# Substitutions in a nanobody against a cupin domain-containing protein

The target was a cupin domain-containing protein from Actinomycetota.

Target sequence: MGYSKVNVHDLEPAGPGGVVRFVRRELDLLAFGINWFEIPPNADGHAHNEQDSGQEEVNVIVRGSGTYVIEGEEVPIREGDVFRFDPETTRGPKAGPEGLTMVAVGAPRGSYEPRGPY

Starting nanobody sequence: QLQLVESGGGLVQAGGSMRLSCAASGSDGFYVDGWHRQAPGKQRELVAAILGSSPSYDDSVKGRFTISRDNTKNTVYLQMNSLKVEDTAVYYCARYVIGAITDKTYWGQGTQVTVSS

The two are predicted to dock like this:
Amino acid sequence: MGYSKVNVHDLEPAGPGGVVRFVRRELDLLAFGINWFEIPPNADGHAHNEQDSGQEEVNVIVRGSGTYVIEGEEVPIREGDVFRFDPETTRGPKAGPEGLTMVAVGAPRGSYEPRGPY
Amino acid sequence: QLQLVESGGGLVQAGGSMRLSCAASGSDGFYVDGWHRQAPGKQRELVAAILGSSPSYDDSVKGRFTISRDNTKNTVYLQMNSLKVEDTAVYYCARYVIGAITDKTYWGQGTQVTVSS
């Protein structure tokens, strides 16, 4: 009624290769986007940004390791890292031998107004 | 608007080889490229997909087909070897653009592959 719940492991992997689970769509969120990504071992994701969508994006690293290439610089990835990207910032993840599990969260920059110190 | 243009289809004898190409007119967002096929009277099925340099394949084509990507040409390829009559289908290139909120699939117009015995 006033809440919904899903376990991502109960979701069907979507898209070719099963890379994404569509949490936003499953929960019918209207305020921001959130999806769960399973990037295969050693996959070399392409450089991309979110300029066309205007999304500020956060990636939370749930499991695994690798390297983010951000504007041409290699930045190590380990479990627990949280990355924030401006929409125009070019980035591409490179998964390590165990793959990468990450949560992507996005919304138009400026759509959130903080309340107090939180 | 992202556009996908397939080329390379045609007629080939069983046991032969053929290479399909799919040129894309844009590259924004995080995406997975794929090849699908639809045989007469059948549903469209995923054949192969690639994320960056990481390919995946349907069991029916493993060892015979290779998907690859040339980032400088924004083009994805499907190399088809040891072709069988049952590989006869219209082959479609697809790009799945995915992100925190984006879920869009772009399709090419398809290219016919006919494998004769």

All structures and binding effects described here came from computation, not from measurement.

1. The first design combined Phe30Val in CDR1 of the nanobody with Ser53Gly in CDR2, and its modelled interaction was weaker than that of the starting sequence, which served as the reference. Phe30 had rested against target Phe37 and His48, while binder Ser53 had only grazed target Asp44. The variant could not be placed reliably on the target. Losing the aromatic ring was a plausible cause, but the two substitutions were not separated, and neither was kept.

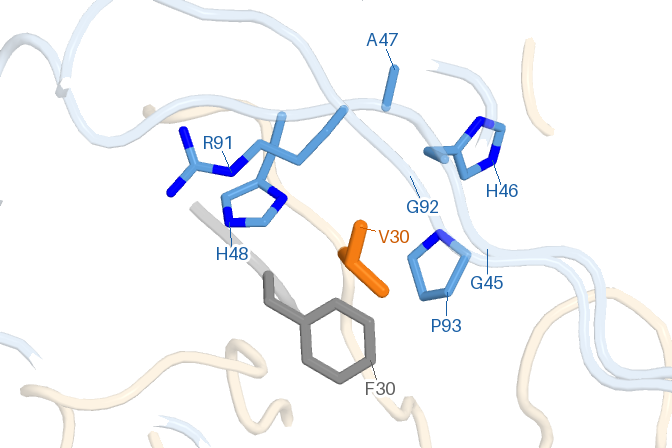
Phe30Val is shown with the old side chain in gray, the new one in orange, and target residues, including His46, His48 and Pro93, in blue. In every panel, a dashed line is a polar contact in that particular model; the discussion ignores those that don't recur across predictions.

2. Asp103Gly, in CDR3, was predicted to impair binding severely. In the reference, the aspartate formed a salt bridge with target Arg25 and lay against target Phe22; with glycine, no dependable complex emerged. Glycine offers neither charge nor side-chain surface, and it makes a backbone more flexible, so any of these effects could have contributed. Asp103 was retained.

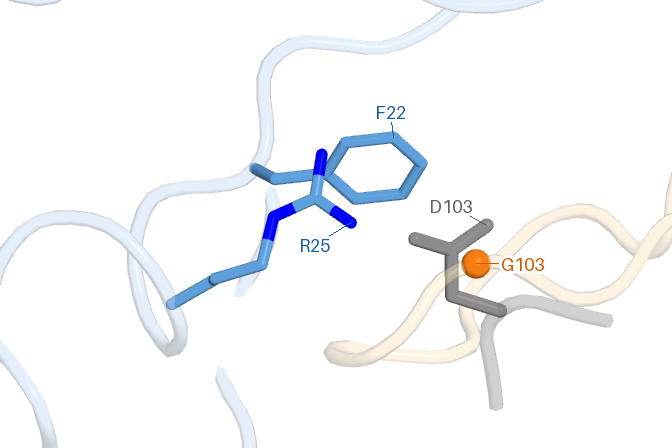
The Asp103Gly variant is laid onto the reference pose beside target Phe22 and Arg25.

3. With Gly99Gln, also in CDR3, the modelled interaction became weaker. The backbone of Gly99 had made a hydrogen bond to target Asn35, but the variant's position was too uncertain for new contacts to be assigned. A long side chain may have been hard to accommodate where the loop ran so close to the target. The reference stayed the same.

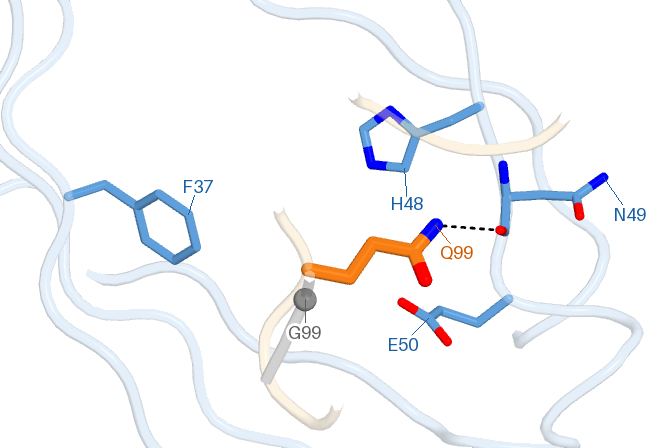
Gly99Gln is shown with target Phe37, His48, Asn49 and Glu50.

4. The CDR1 substitution Gly29His weakened the modelled interaction and was set aside. Gly29 had used its backbone to hydrogen-bond with target His46 and the backbone of target Asn49, whereas histidine merely brushed the target's His48, Asn49, Glu50 and Asp52. Nearby, binder Tyr31 lost its own backbone bond to His46. Binder Ala100 gained packing and a backbone hydrogen bond with target Glu57, which apparently did not make up for the loosening of CDR1.

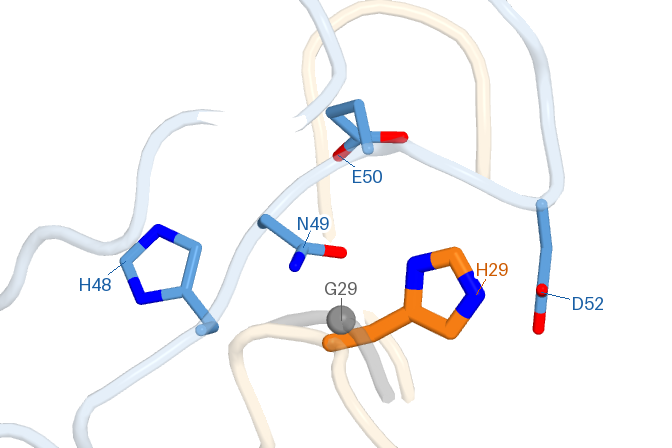
Gly29His appears alongside target His48, Asn49, Glu50 and Asp52.

5. Ser53Asn, in the binder's CDR2, was predicted to improve binding. Where serine had scarcely reached target Asp44, asparagine formed a hydrogen bond to that residue's backbone, and neighboring binder Ser54 gained contact with target Pro40. Asparagine carries its polar group farther from the main chain than serine does, which probably let it span the gap to this target loop. This design became the reference.

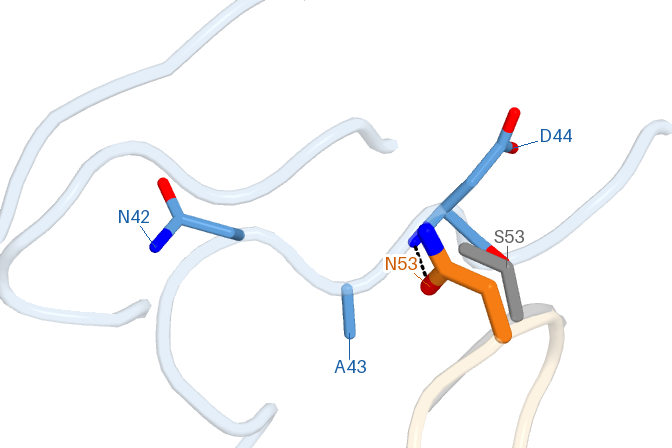
Ser53Asn is drawn with target Asn42, Ala43 and Asp44.

6. Ile98Val and Gly99Ser, made together in CDR3, strengthened the modelled interaction. The smaller valine still lay against target Phe22 and Phe37 but lacked isoleucine's contact with target Val20. Ser99 preserved the backbone hydrogen bond to target Asn35 and added a bond to target Gln55. A compact hydroxyl finding a polar partner offered a reasonable explanation, although the gain could not be assigned to either substitution alone. Both joined Asn53 in the new reference.

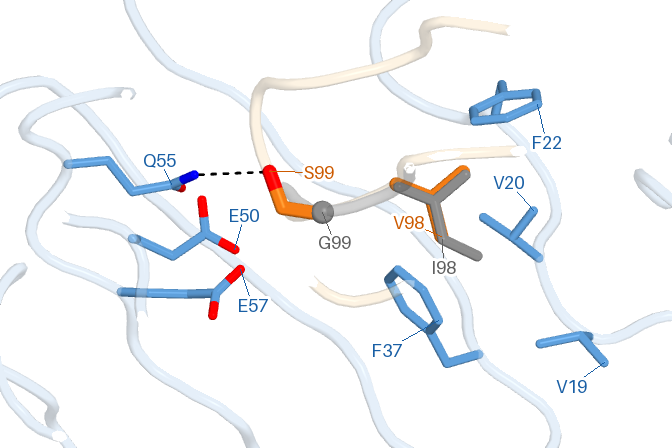
Ile98Val and Gly99Ser are shown among target residues including Val20, Phe22, Phe37 and Gln55.

7. Phe30Leu made the modelled interaction much weaker. In the current reference, the CDR1 phenylalanine nestled among target Phe37, Ile39, His48 and Pro93. Leucine held on to Phe37 and His48 but no longer reached Ile39 or Pro93. Hydrophobic character alone thus seemed insufficient, and the broad, flat ring probably filled this site more completely. Phe30 remained in place.

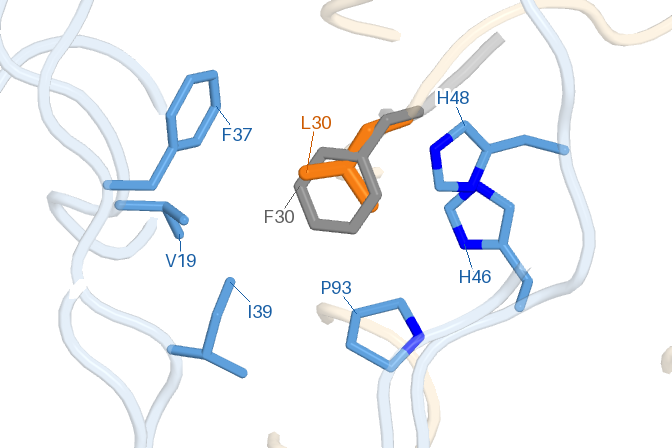
Phe30Leu is seen with target residues including Phe37, Ile39, His48 and Pro93.

8. Pairing Ala49Ile in CDR2 with Ile101Gln in CDR3 was predicted to impair binding greatly. Binder position 49 touched target Pro16 before and after. Ile101 had leaned on target Gln55 and Gly106; glutamine lay against target Gly33 and Gln55 and hydrogen-bonded to Gln55 and the Gly106 backbone. Binder Gly29 and Arg69 also gained hydrogen bonds. However, binder Asn53 lost its bond to target Asp44, binder Val32 and Leu46 parted from target Val19 and Pro16, respectively, and binder Asp28 approached the similarly charged target Glu50. These scattered costs may have outweighed the new bonds. Neither substitution could be blamed individually, and both were dropped.

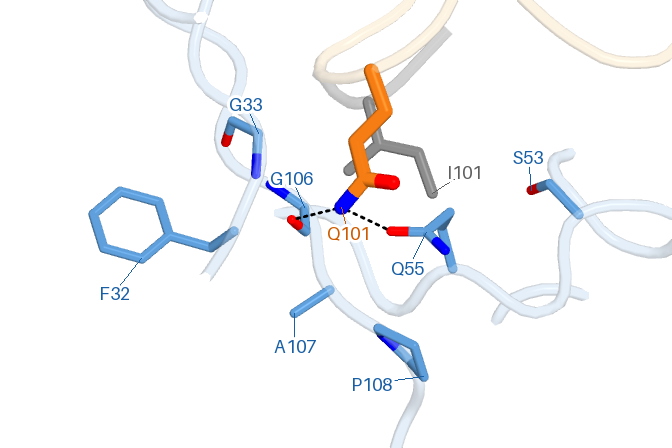
Ile101Gln is pictured with target residues including Gly33, Gln55 and Gly106.

9. Asn53Ser restored the binder's starting residue in CDR2, and the modelled interaction became far weaker. The hydrogen bond to the backbone of target Asp44 disappeared, and serine found no lasting contact in its place. Over in CDR3, Ser99 also lost its bond to target Gln55. New packing by binder Leu51 on target Ala43 and binder Arg69 on target His46 did not compensate. Together with design 5, this suggested that Asn53 helped seat the nanobody, and it was kept.

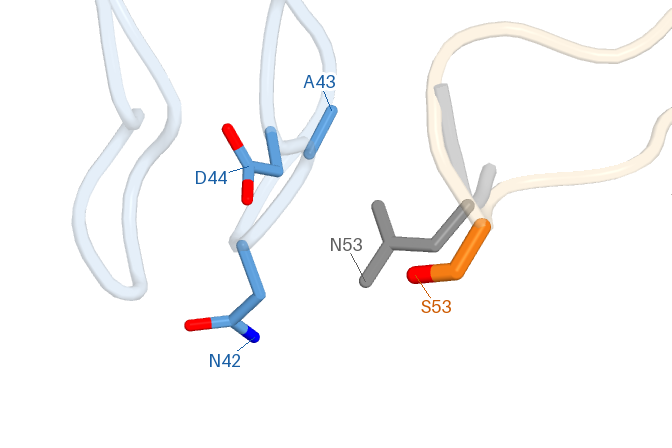
Asn53Ser is shown beside target Asn42, Ala43 and Asp44.

10. Ile101Asn, in CDR3, was predicted to impair binding. Asparagine preserved isoleucine's packing against target Gln55 and formed hydrogen bonds with that residue and the backbones of target Gly33 and Gly106. Meanwhile, the packing on Gly106 was lost, as was the bond from binder Ser99 to Gln55. An amide must give up bonds to water when it enters an interface, so its new bonds may have been worth less than the contacts they replaced. The reference kept Ile101.

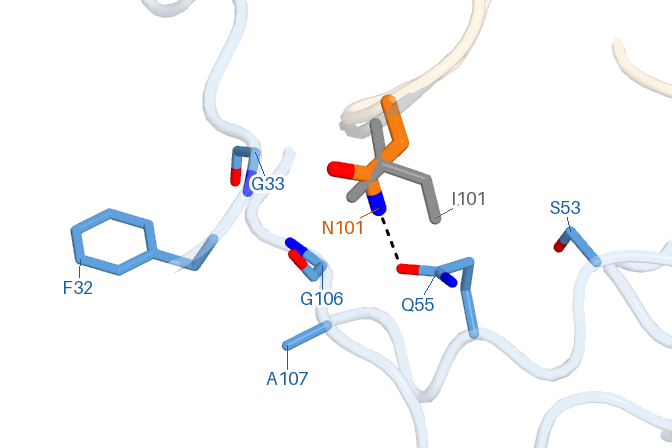
Ile101Asn appears with target residues including Gly33, Gln55 and Gly106.

11. Asp103Glu left predicted binding essentially unchanged. The longer CDR3 side chain maintained the contact with target Phe22 and the salt bridge to target Arg25, while adding a salt bridge to target Arg24 and a hydrogen bond to target Asn35. Binder Ile101 also reached target Ser53, and binder Asp28 no longer sat near the like charge of target Asp52. These apparently favorable changes did not explain the neutral outcome. Aspartate stayed in the reference.

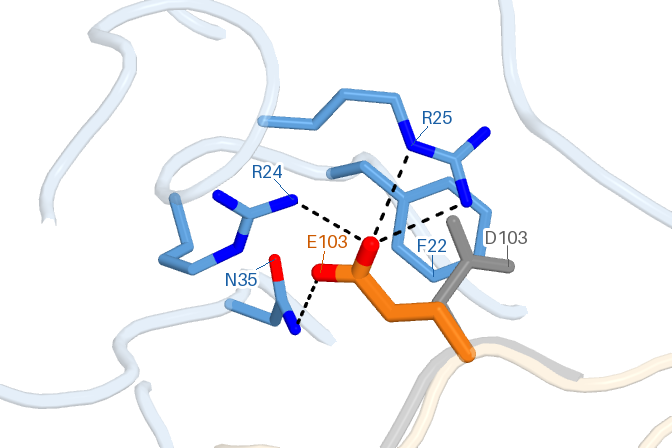
Asp103Glu is drawn with target Phe22, Arg24, Arg25 and Asn35.

12. A much weaker modelled interaction followed from Ser99Glu in CDR3. Serine had bonded to target Gln55 and, through its backbone, to target Asn35, but the glutamate variant had no trustworthy placement. Its length may have caused crowding, as proposed for glutamine in design 3, and its charge may have been unwelcome near target Glu50 and Glu57. The substitution was discarded.

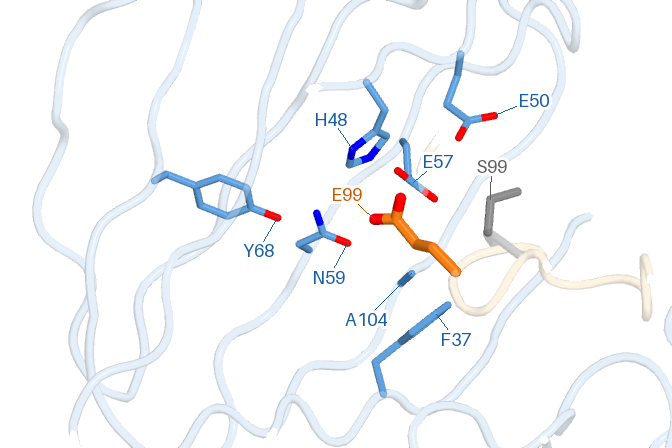
The Ser99Glu variant is laid onto the reference pose, with target residues including Phe37, His48, Glu50 and Glu57.

13. Phe30Leu in CDR1, combined with Ser56Asn in CDR2, was predicted to impair binding sharply. Leucine again touched target Phe37 and His48 while missing Ile39 and Pro93. Asn56 just skimmed target Gly17, where serine had made no consistent contact. Binder Gly29 gained a backbone bond with target Asn49, and binder Gly52 and Arg69 engaged target His46, but binder Ile101 left target Gly106. Design 7 suggested that Phe30Leu was enough to account for the loss, and Ser56Asn did not rescue it. Neither was carried forward.

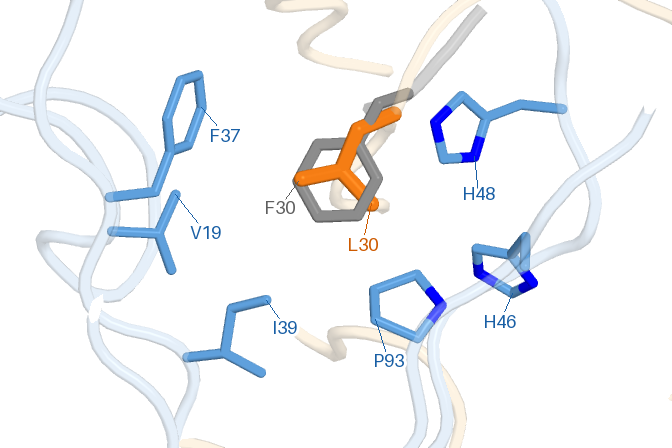
Phe30Leu in this paired design is shown with target residues including Phe37, Ile39, His48 and Pro93.

14. With Phe30Ser in CDR1 and Ser99His in CDR3, the modelled interaction was far weaker. Ser30 traded the ring's extensive packing for a hydrogen bond to target His48. His99 packed against and hydrogen-bonded to target Glu50, giving up the bonds to target Asn35 and Gln55. The nanobody shifted: its Ile101 gained contact with target Gly33, but its Val32, Asn53 and Val98 lost their respective contacts with target Val19, Asp44 and Phe22. Either substitution could have driven this rearrangement, and the reference was unchanged.

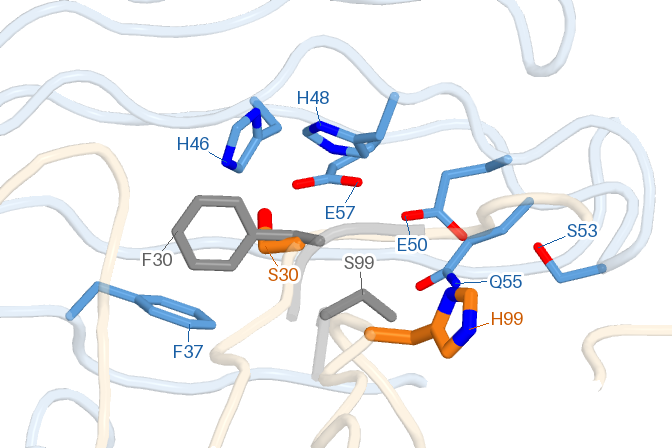
Ser99His and Phe30Ser appear with target residues including Phe37, His48, Glu50 and Gln55.

15. Ser99Gln was predicted to impair binding severely and was not kept. In place of the reference complex, with its bonds from CDR3 Ser99 to target Asn35 and Gln55, no reliable arrangement was obtained. Glutamine resembles glutamate in size but is uncharged, so repulsion alone could not explain the pattern at this position. Limited room was the simpler inference, consistent with the glutamine, glutamate and histidine variants alike.

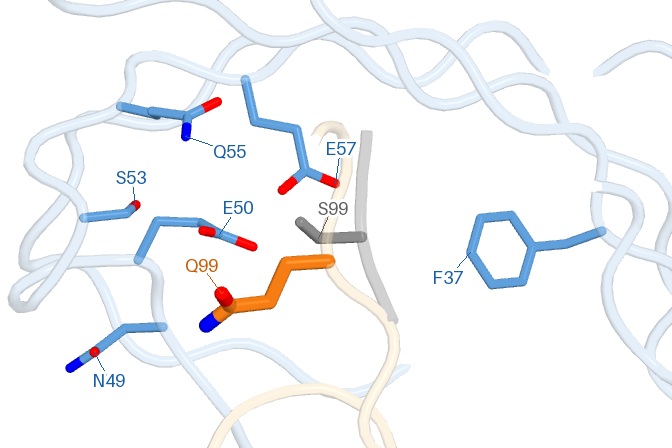
Ser99Gln is seen with target residues including Phe37, Glu50, Gln55 and Glu57.

16. Tyr96Phe, in CDR3, made the modelled interaction stronger. Tyrosine had made no steady contact in the reference, whereas phenylalanine settled against target Gly15, Pro16, Val20 and Phe22. Removing the hydroxyl probably allowed the ring to sit on this largely nonpolar patch without burying a polar group. The gain came even though binder Leu51 lost contact with target Val19 and binder Val98 with target Phe22. This design became the reference.

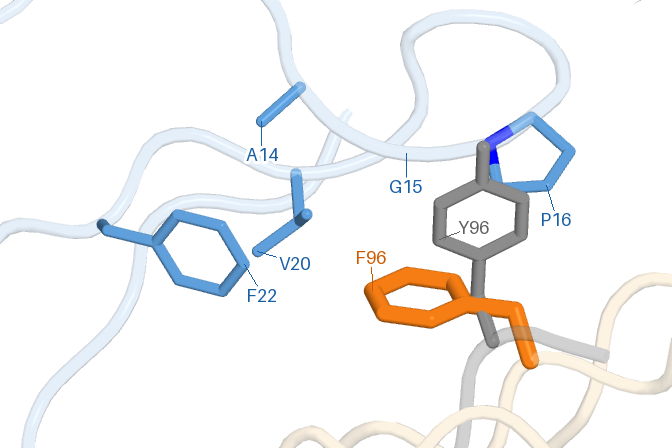
Tyr96Phe is shown with target Ala14, Gly15, Pro16, Val20 and Phe22.

Design 16 was the best overall, carrying Ser53Asn, Tyr96Phe, Ile98Val and Gly99Ser. Its interface was modelled with confidence, and it was predicted to bind far better than the starting nanobody.

Final nanobody sequence: QLQLVESGGGLVQAGGSMRLSCAASGSDGFYVDGWHRQAPGKQRELVAAILGNSPSYDDSVKGRFTISRDNTKNTVYLQMNSLKVEDTAVYYCARFVVSAITDKTYWGQGTQVTVSS

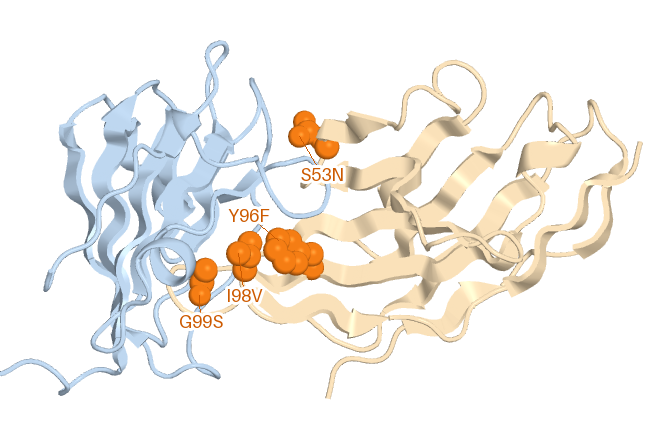
The whole final complex is shown with the target in pale blue, the binder in pale orange, and the side chains that differ from the start as orange spheres.

Taken together, the predictions favored a binder that laid aromatic rings on the target's nonpolar patches: Phe30 against target Phe37, Ile39 and neighboring His48, and Phe96 against target Pro16, Val20 and Phe22. They also favored asparagine at binder position 53, within reach of the target Asp44 backbone. In CDR3, the preferred arrangement paired Val98 with a small Ser99 bonded to target Asn35 and Gln55, followed by Ala100, never varied, whose backbone bonded to the target strand at Ile34 and Asn35. Nonpolar isoleucine was preferred at binder position 101. Either acidic residue served at position 103, although the final model showed Asp103 only against target Phe22, leaving the importance of its earlier salt bridge uncertain.

The predictions disfavored smaller side chains at binder position 30, long or bulky ones at 99, amides at 101, histidine in place of Gly29, and glycine at 103. Additional hydrogen bonds tended to accompany better predicted binding only when the established bonds and packing across the CDR loops largely survived.